Student: The site on this target poses a mixed chemical problem. Greasy side chains (Leu21, Ile29, Phe82) sit among amides (Asn25, Gln28, Gln78), with acidic Asp73 at the edge, so a binder has to bury oil without stranding polar groups. The target is a NIPSNAP family protein from Bowmanella denitrificans, and the binder is a nanobody. Both are numbered sequentially along the chains shown.

Target sequence: MTITCFIRYRLDPAKLDSFRLYAQNWAQIIPACGGQLVGYFLPYEGCNVEGFGLISFASLAEYEAYRQRLKQDPAAKQNFKFAQQEGFILAEYRTFLEAEAQSYLSLVSAGQANDCRHL
Starting nanobody: QVQLVESGGSLVQPGGSLRLSCAASGRTFSGFIMGWFRQAPGKEREFVAAINSKTGSTNYADSAKGRFTLSRDNTKNTVYLQMNSLKPDDTAVYYCAATLPLPKYTEADDYAYWGQGTQVTVSS

Predicted complex (target, then binder):
């Protein structure tokens, strides 16, 4: 069973470049702490204040272990400090969802991270 | 466990050259800024140089410009500091450090990961 942490961010629209950097940094940090990063999503069209981050785990127990690693990771602390100092996140909401297995596609590299054969 | 391990520090005469290495383990730093700092006795750690491991972009302190060259080998997770035309004022413990590619990276407090240091002594 796959559990997905669905994070909705309310953002300062004047600081989306800072949120982009924040998301790029998570792409390196989250896997190192045991999270399966699905992706980060920035405002594009329509609403200009919402961003999203989706991270999958095998269970809530693995999510909790990931949170403990995150708390101890120096790069994670750095990225949290960056967000606090820049103030681009106005609010953050988390929902834990069960991923429906037949619809859930993970880009797992068999040597390559960019295999898009399913599209 | 993440480690940065410096090597290559030694005693050298003025005008000489040294090459310092910083080998990283426990994670990849190919998306990080890798920096060199130095600390002489009784002084605070001083920025020397930094390289963005992803882009190859470099930044040198004024004291290092024209004499020191940073390079990287992402396949070995290693950065190198080539130090030429060494002066007695370059005598210090040299530290390798790593930080996320954030806008500020020239102060010691900007860095999340540190090595143990390697001693460089420039003396007659």
């Amino acid at each position: 069973m796959t559990i997905t942490c669905f994070i909705r961010y309310r953002l300062d629209p004047a600081k989306l470049d800072s949120f982009r950097l924040y998301a790029q940094n998570w792409a390196q940090i989250i896997p190192a702490c045991g999270g399966q990063l699905v992706g980060y999503f920035l405002p594009y069209e329509g609403c200009n204040v919402e961003g999203f981050g989706l991270i999958s785990f095998a269970s809530l127990a693995e999510y909790e272990a990931y949170r403990q690693r995150l708390k101890q990771d120096p790069a994670a602390k750095q990225n949290f400090k960056f967000a606090q100092q820049e103030g681009f996140i106005l609010a953050e909401y988390r929902t834990f969802l069960e991923a429906e297995a037949q619809s859930y596609l993970s880009l797992v590299s068999a040597g390559q991270a960019n295999d898009c054969r399913h599209l | 466990q993440v480690q940065l391990v410096e090597s290559g520090g030694s005693l050298v005469q003025p005008g000489g050259s040294l090459r310092l290495s910083c080998a990283a383990s426990g994670r990849t730093f190919s998306g990080f800024i890798m920096g060199w700092f130095r600390q002489a006795p009784g002084k605070e750690r001083e920025f020397v140089a930094a390289i963005n491991s992803k882009t190859g972009s470099t930044n040198y302190a004024d004291s290092a410009k024209g004499r020191f060259t940073l390079s990287r080998d992402n396949t070995k997770n290693t950065v190198y500091l080539q130090m030429n035309s060494l002066k007695p004022d370059d005598t210090a413990v040299y530290y390798c450090a790593a930080t996320l590619p954030l806008p500020k990276y020239t102060e010691a407090d900007d860095y999340a990961y540190w090595g143990q240091g390697t001693q460089v002594t420039v003396s007659s």

How does the starting design meet that surface, and how far can the answers be trusted?

Tutor: Every structure and every verdict here comes from computation, not from a bench measurement. In the starting model, CDR3 does most of the work. Leu100 lies against Asn25, Ile29, Ala75, Gln78 and Asn79, while Leu102 reaches Leu21 and Phe82. In CDR1, Arg27 forms a salt bridge with Asp73. Each mutant is judged against the incumbent, the best design so far.

Student: Take Pro101Val+Ala112Ile, both in CDR3. Pro101 has only slight contact with Leu21 and Asn25, and Ala112 touches Pro74 and Gln78. What happens?

Tutor: The pair is predicted to be beneficial and becomes the incumbent. Val101 now makes a backbone hydrogen bond to Asn25, and Ile112 adds Ala75 to its contacts. A likely reason is that isoleucine offers more greasy surface than alanine, though the two mutations aren't separated.

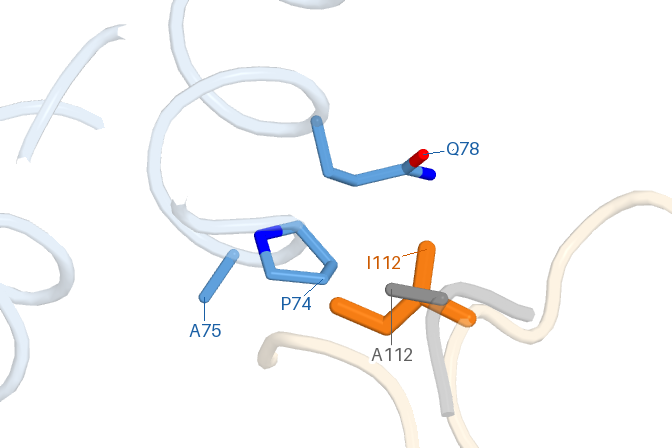
Ala112Ile with target residues Pro74, Ala75 and Gln78; the old side chain is gray, the new one orange and the target's residues blue. In every panel, a dashed line is a polar contact in that particular model; the text follows the consensus of the predictions, so the two can differ.

Student: Next is Leu102Ile+Tyr113Gly. Leu102 rests on Gln78 and Phe82, and Tyr113, also in CDR3, on Pro74. Does the interface tolerate this?

Tutor: No, this mutant is predicted to bind much worse, and the incumbent stays. Ile102 keeps Phe82 but loses Gln78, Gly113 has no lasting contact, and Phe32 in CDR1 lets go of Ala75. Glycine has no side chain to replace the tyrosine ring, which probably contributes.

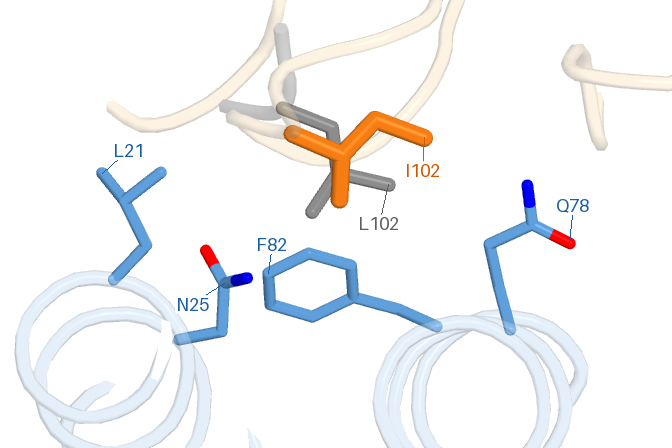
Leu102Ile with target residues Leu21, Asn25, Gln78 and Phe82.

Student: What about Phe32Met+Leu100Val+Ile112Phe? Phe32 touches Ala75, Leu100 has its broad set of contacts, and Ile112 covers Pro74, Ala75 and Gln78.

Tutor: The predicted effect is negative, so the incumbent holds. Met32 has no lasting contact, Val100 gives up Ile29 and Asn79, and Phe112 keeps only Pro74. Arg27 and Phe29 pick up new contacts in CDR1, evidently not enough to compensate. Valine is shorter than leucine, which may explain the lost reach at 100.

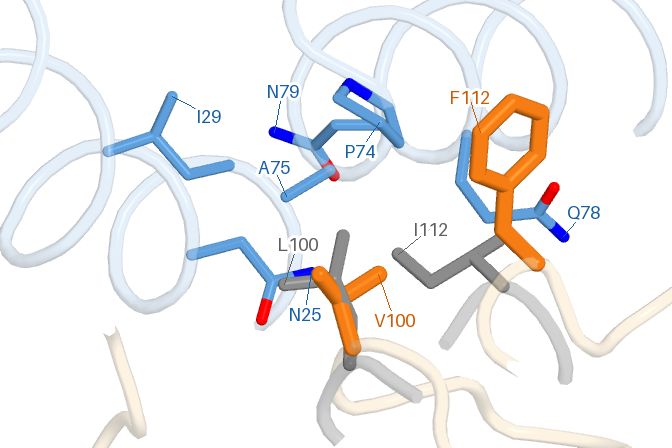
Leu100Val and Ile112Phe with target residues Asn25, Ile29, Pro74, Ala75, Gln78 and Asn79.

Student: Now Leu100Tyr+Asp110Asn+Tyr113Met. Asp110, in CDR3, makes a backbone hydrogen bond to Gln78; Leu100 and Tyr113 are as before.

Tutor: It is predicted to be strongly deleterious, and the incumbent is unchanged. The model finds no reliable placement for this mutant, so its new contacts can't be read. Tyrosine's bulk at 100 is one plausible cause, but any of the three could be responsible.

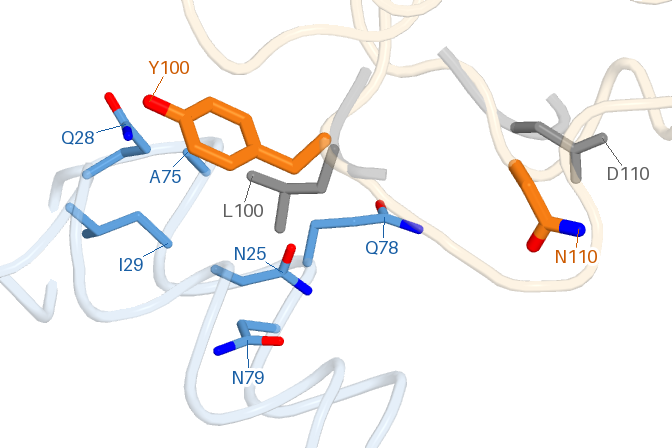
Leu100Tyr and Asp110Asn with target residues Asn25, Gln28, Ile29, Ala75, Gln78 and Asn79.

Student: And Arg27Lys+Leu100Glu+Tyr113Asn? That touches the salt bridge to Asp73, the broad Leu100 contact and the Tyr113 contact with Pro74.

Tutor: This one is predicted to bind far worse than the incumbent, which remains. Again the predicted placement is too uncertain to interpret. Lysine keeps the positive charge at 27, so the likelier trouble is glutamate's negative charge where leucine met a largely greasy patch.

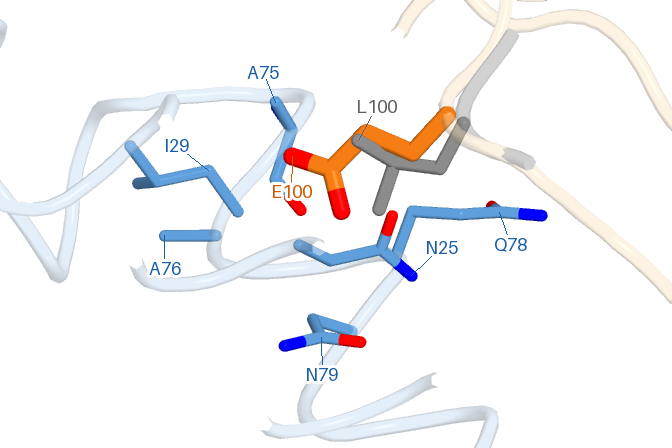
Leu100Glu, laid onto the earlier design's pose, with target residues Asn25, Ile29, Ala75, Ala76, Gln78 and Asn79.

Student: Consider Leu102Phe+Asp110Arg+Ile112Tyr. The old residues touch Gln78 and Phe82 from 102, Gln78 from 110, and Pro74, Ala75 and Gln78 from 112.

Tutor: The predicted effect is heavily negative, and the incumbent stands. No trustworthy arrangement emerges. Asp110Arg reverses a charge while the other two add aromatic bulk; either kind of change could hurt, and this mutant can't say which does.

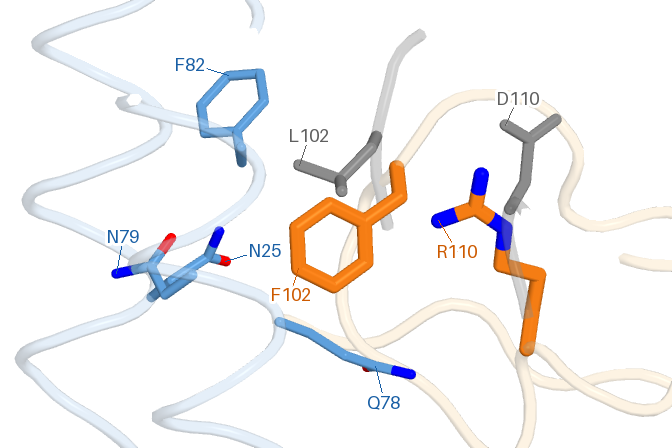
Leu102Phe and Asp110Arg with target residues Asn25, Gln78, Asn79 and Phe82.

Student: Ile112Val+Tyr113Asn looks gentler. Ile112 spans Pro74, Ala75 and Gln78, and Tyr113 sits on Pro74. Is it neutral?

Tutor: Far from it: the mutant is predicted to be much worse, and the incumbent is kept. The modelled pose is unreliable, so no replacement contacts can be named. Asparagine is polar and lacks tyrosine's ring, which suits Pro74 less well, while valine is only slightly smaller than isoleucine.

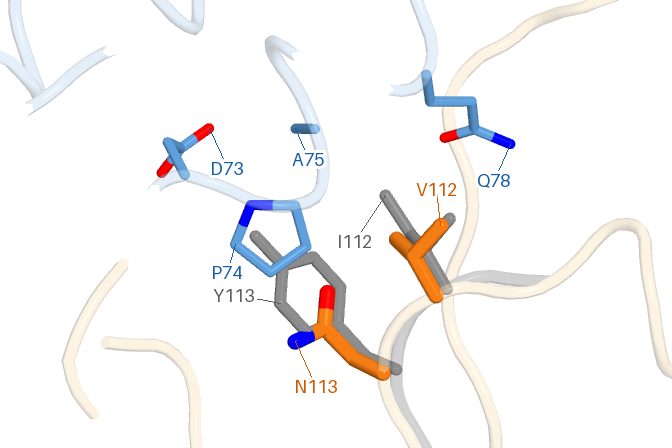
Ile112Val and Tyr113Asn with target residues Asp73, Pro74, Ala75 and Gln78.

Student: Then Thr28Arg+Thr99Ile. Thr28, in CDR1, has no lasting contact, and Thr99, in CDR3, only grazes Gln78.

Tutor: This pair is predicted to be beneficial and is the new incumbent. Yet Arg28 still shows no lasting contact and Ile99 still only grazes Gln78. The contacts don't explain the gain.

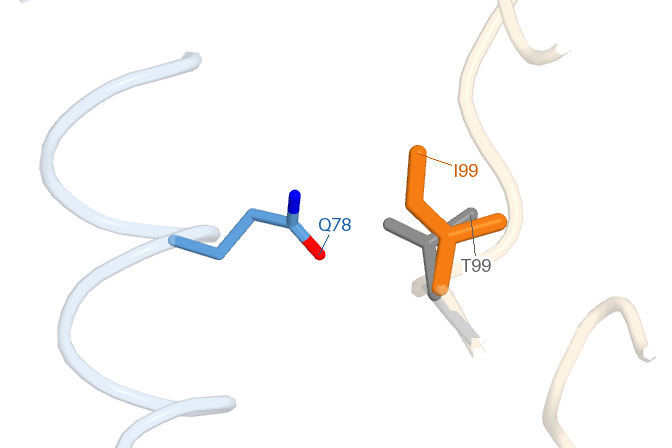
Thr99Ile with target residue Gln78.

Student: With those two carried forward, what does Leu102Trp+Ile112Val do? Leu102 touches Gln78 and Phe82; Ile112 has its usual three partners.

Tutor: It is predicted to bind far worse, leaving the incumbent in place. The model can't settle on a dependable pose. Tryptophan is much larger than leucine and may not fit at 102, though Ile112Val is present too.

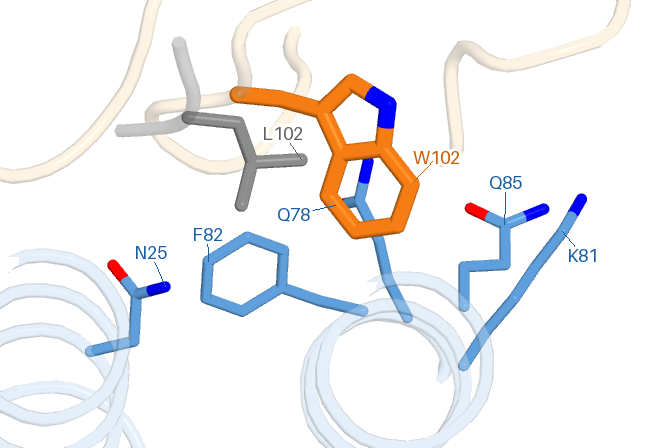
Leu102Trp with target residues Asn25, Gln78, Lys81, Phe82 and Gln85.

Student: Gly31Thr+Pro103Val+Asp110Leu spreads over both loops. Gly31, in CDR1, grazes Gln28; Pro103, in CDR3, lies on Leu21 and Phe82; Asp110 has its backbone hydrogen bond to Gln78.

Tutor: The mutant is predicted to be strongly deleterious, and the incumbent survives. Thr31 gains a hydrogen bond to Gln28, Phe32 also reaches Gln28, and Leu110 keeps the backbone bond. Val103, however, has no lasting contact, and losing that greasy coverage of Leu21 and Phe82 is the clearest candidate cause.

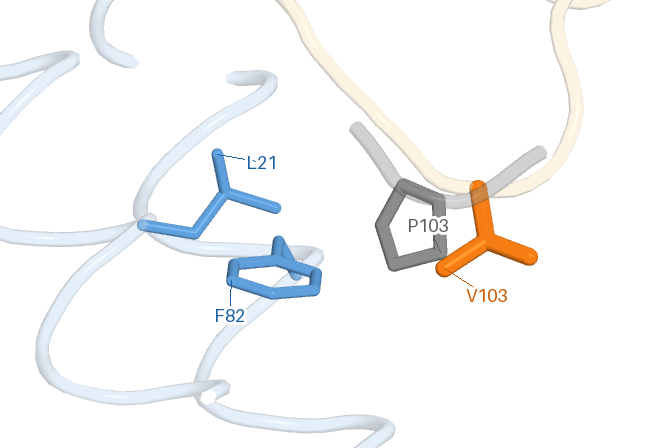
Pro103Val with target residues Leu21 and Phe82.

Student: What of Ser30Gly+Ile99Leu? Ser30, in CDR1, brushes Gln28, and Ile99 brushes Gln78.

Tutor: It is predicted to bind worse, so nothing is carried forward. Gly30 loses its slight contact, while Leu99 touches Gln78 about as lightly as Ile99 did. Such small differences don't really account for the result.

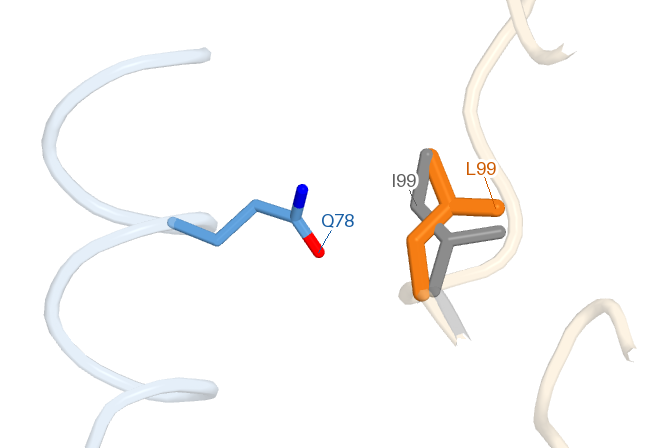
Ile99Leu with target residue Gln78.

Student: Phe29Ile+Leu100Thr+Val101Lys puts polar groups into CDR3. Phe29, in CDR1, has no lasting contact, Leu100 has its broad greasy contact plus a backbone hydrogen bond to Gln78, and Val101 has its backbone bond to Asn25.

Tutor: The predicted effect is positive, and this triple becomes the incumbent. Thr100 covers less, keeping Ala75 and Gln78, but adds a second hydrogen bond to Gln78. Lys101 retains the backbone bond to Asn25. In CDR1, Arg27 now touches Gln28 and Ala32, and Arg28 makes a backbone hydrogen bond to Gln28, while Phe32 loses most of its hold on Ala75. Threonine's polarity probably suits the glutamine, but the three mutations aren't separated.

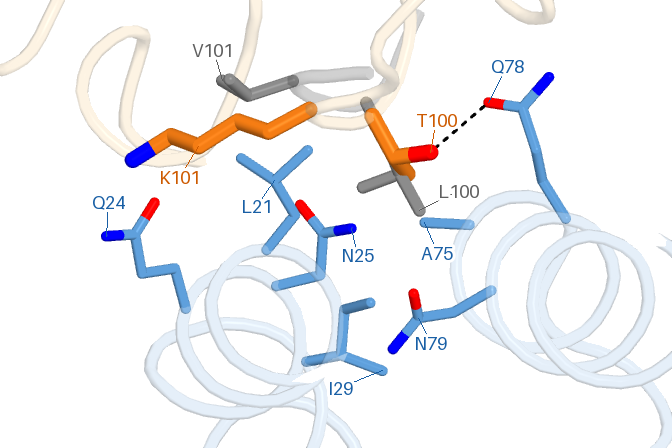
Leu100Thr and Val101Lys with target residues Leu21, Gln24, Asn25, Ile29, Ala75, Gln78 and Asn79.

Student: Against that, how does Phe32Val+Leu102Val fare? Phe32 grazes Gln28 and Ala75; Leu102 touches Gln78 and Phe82.

Tutor: It is predicted to be deleterious, and the incumbent stays. Val32 only brushes Gln28, and Val102 keeps Phe82 but drops Gln78, although Ile99 now leans on Gln78. Valine's shorter side chain plausibly costs reach at 102.

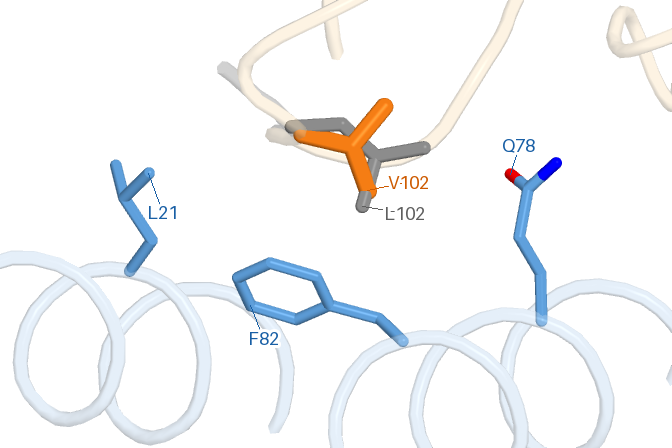
Leu102Val with target residues Leu21, Gln78 and Phe82.

Student: Arg28Asn+Ile99Val+Pro103Gln changes the Arg28 backbone bond to Gln28, the light Ile99 contact with Gln78, and the Pro103 contact with Leu21 and Phe82. The verdict?

Tutor: Much worse than the incumbent, by prediction, so the incumbent remains. No confident new contacts can be described. Glutamine is more polar than proline, a likely mismatch beside Leu21 and Phe82.

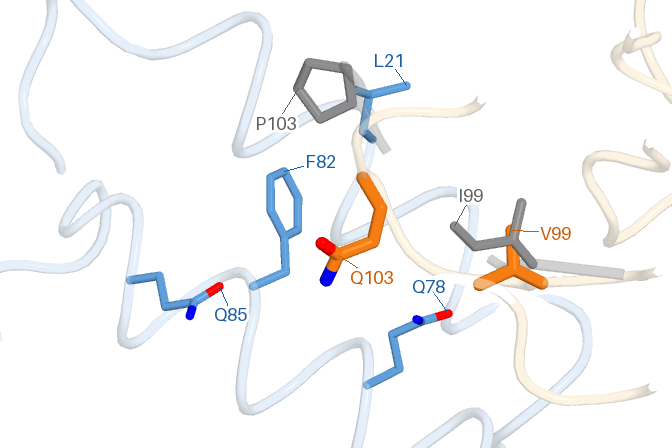
Pro103Gln and Ile99Val, laid onto the earlier design's pose, with target residues Leu21, Gln78, Phe82 and Gln85.

Student: And Lys101Pro+Ile112Ala, which restores the starting residues at both positions? Lys101 has its backbone bond to Asn25, and Ile112 touches Pro74, Ala75 and Gln78.

Tutor: The pair is predicted to bind far worse, and the incumbent is retained. The predicted pose is again unreliable. Alanine's small side chain probably leaves Pro74 and Ala75 less well covered, but the proline may matter just as much.

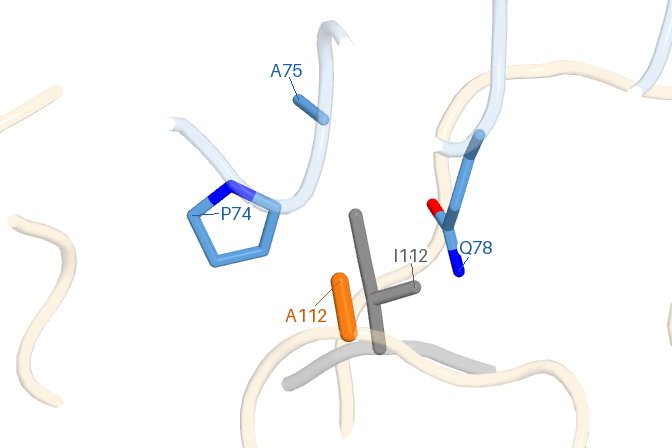
Ile112Ala with target residues Pro74, Ala75 and Gln78.

Student: So which design is the overall best?

Tutor: It is the incumbent that carries Thr28Arg, Phe29Ile, Thr99Ile, Leu100Thr, Pro101Lys and Ala112Ile relative to the start. It is predicted to bind far better than the starting design.

Final nanobody: QVQLVESGGSLVQPGGSLRLSCAASGRRISGFIMGWFRQAPGKEREFVAAINSKTGSTNYADSAKGRFTLSRDNTKNTVYLQMNSLKPDDTAVYYCAAITKLPKYTEADDYIYWGQGTQVTVSS

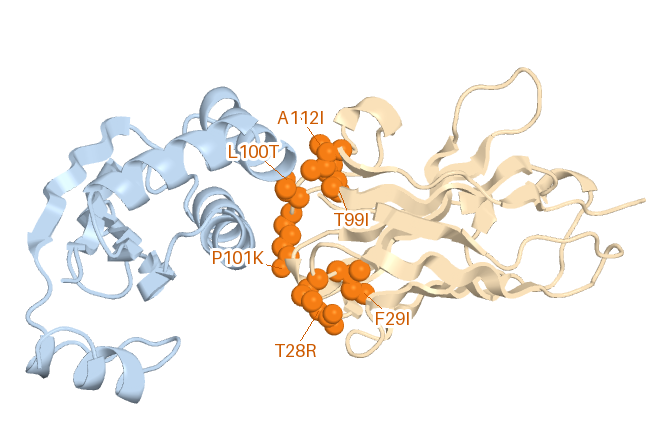
The whole final complex, with the target pale blue, the binder pale orange, and the side chains that differ from the start as orange spheres.

Student: What does this target want from a binder, then?

Tutor: The predictions favor a CDR3 that is greasy at its ends and polar in between. Leucine at 102 suits Gln78 and Phe82; isoleucine, valine, phenylalanine and tryptophan all appear in losing mutants. Proline at 103 covers Leu21 and Phe82, and neither valine nor glutamine does well there. At 112, mid-sized isoleucine looks best for Pro74, Ala75 and Gln78, with smaller and aromatic residues all in losing company. Tyr113 is worth keeping against Pro74.

Between them, threonine at 100 pairs with Gln78, whereas tyrosine and glutamate there accompany large losses. Position 101 seems to need a residue that keeps the backbone bond to Asn25, as valine and lysine both do. Asp110 is best left alone: even leucine, which keeps its backbone bond, sits in a losing mutant. In CDR1, Arg27 answers Asp73, and Arg28 adds a backbone bond to Gln28.

One doubt covers all of this: every mutant combines mutations, so no single residue's effect is isolated.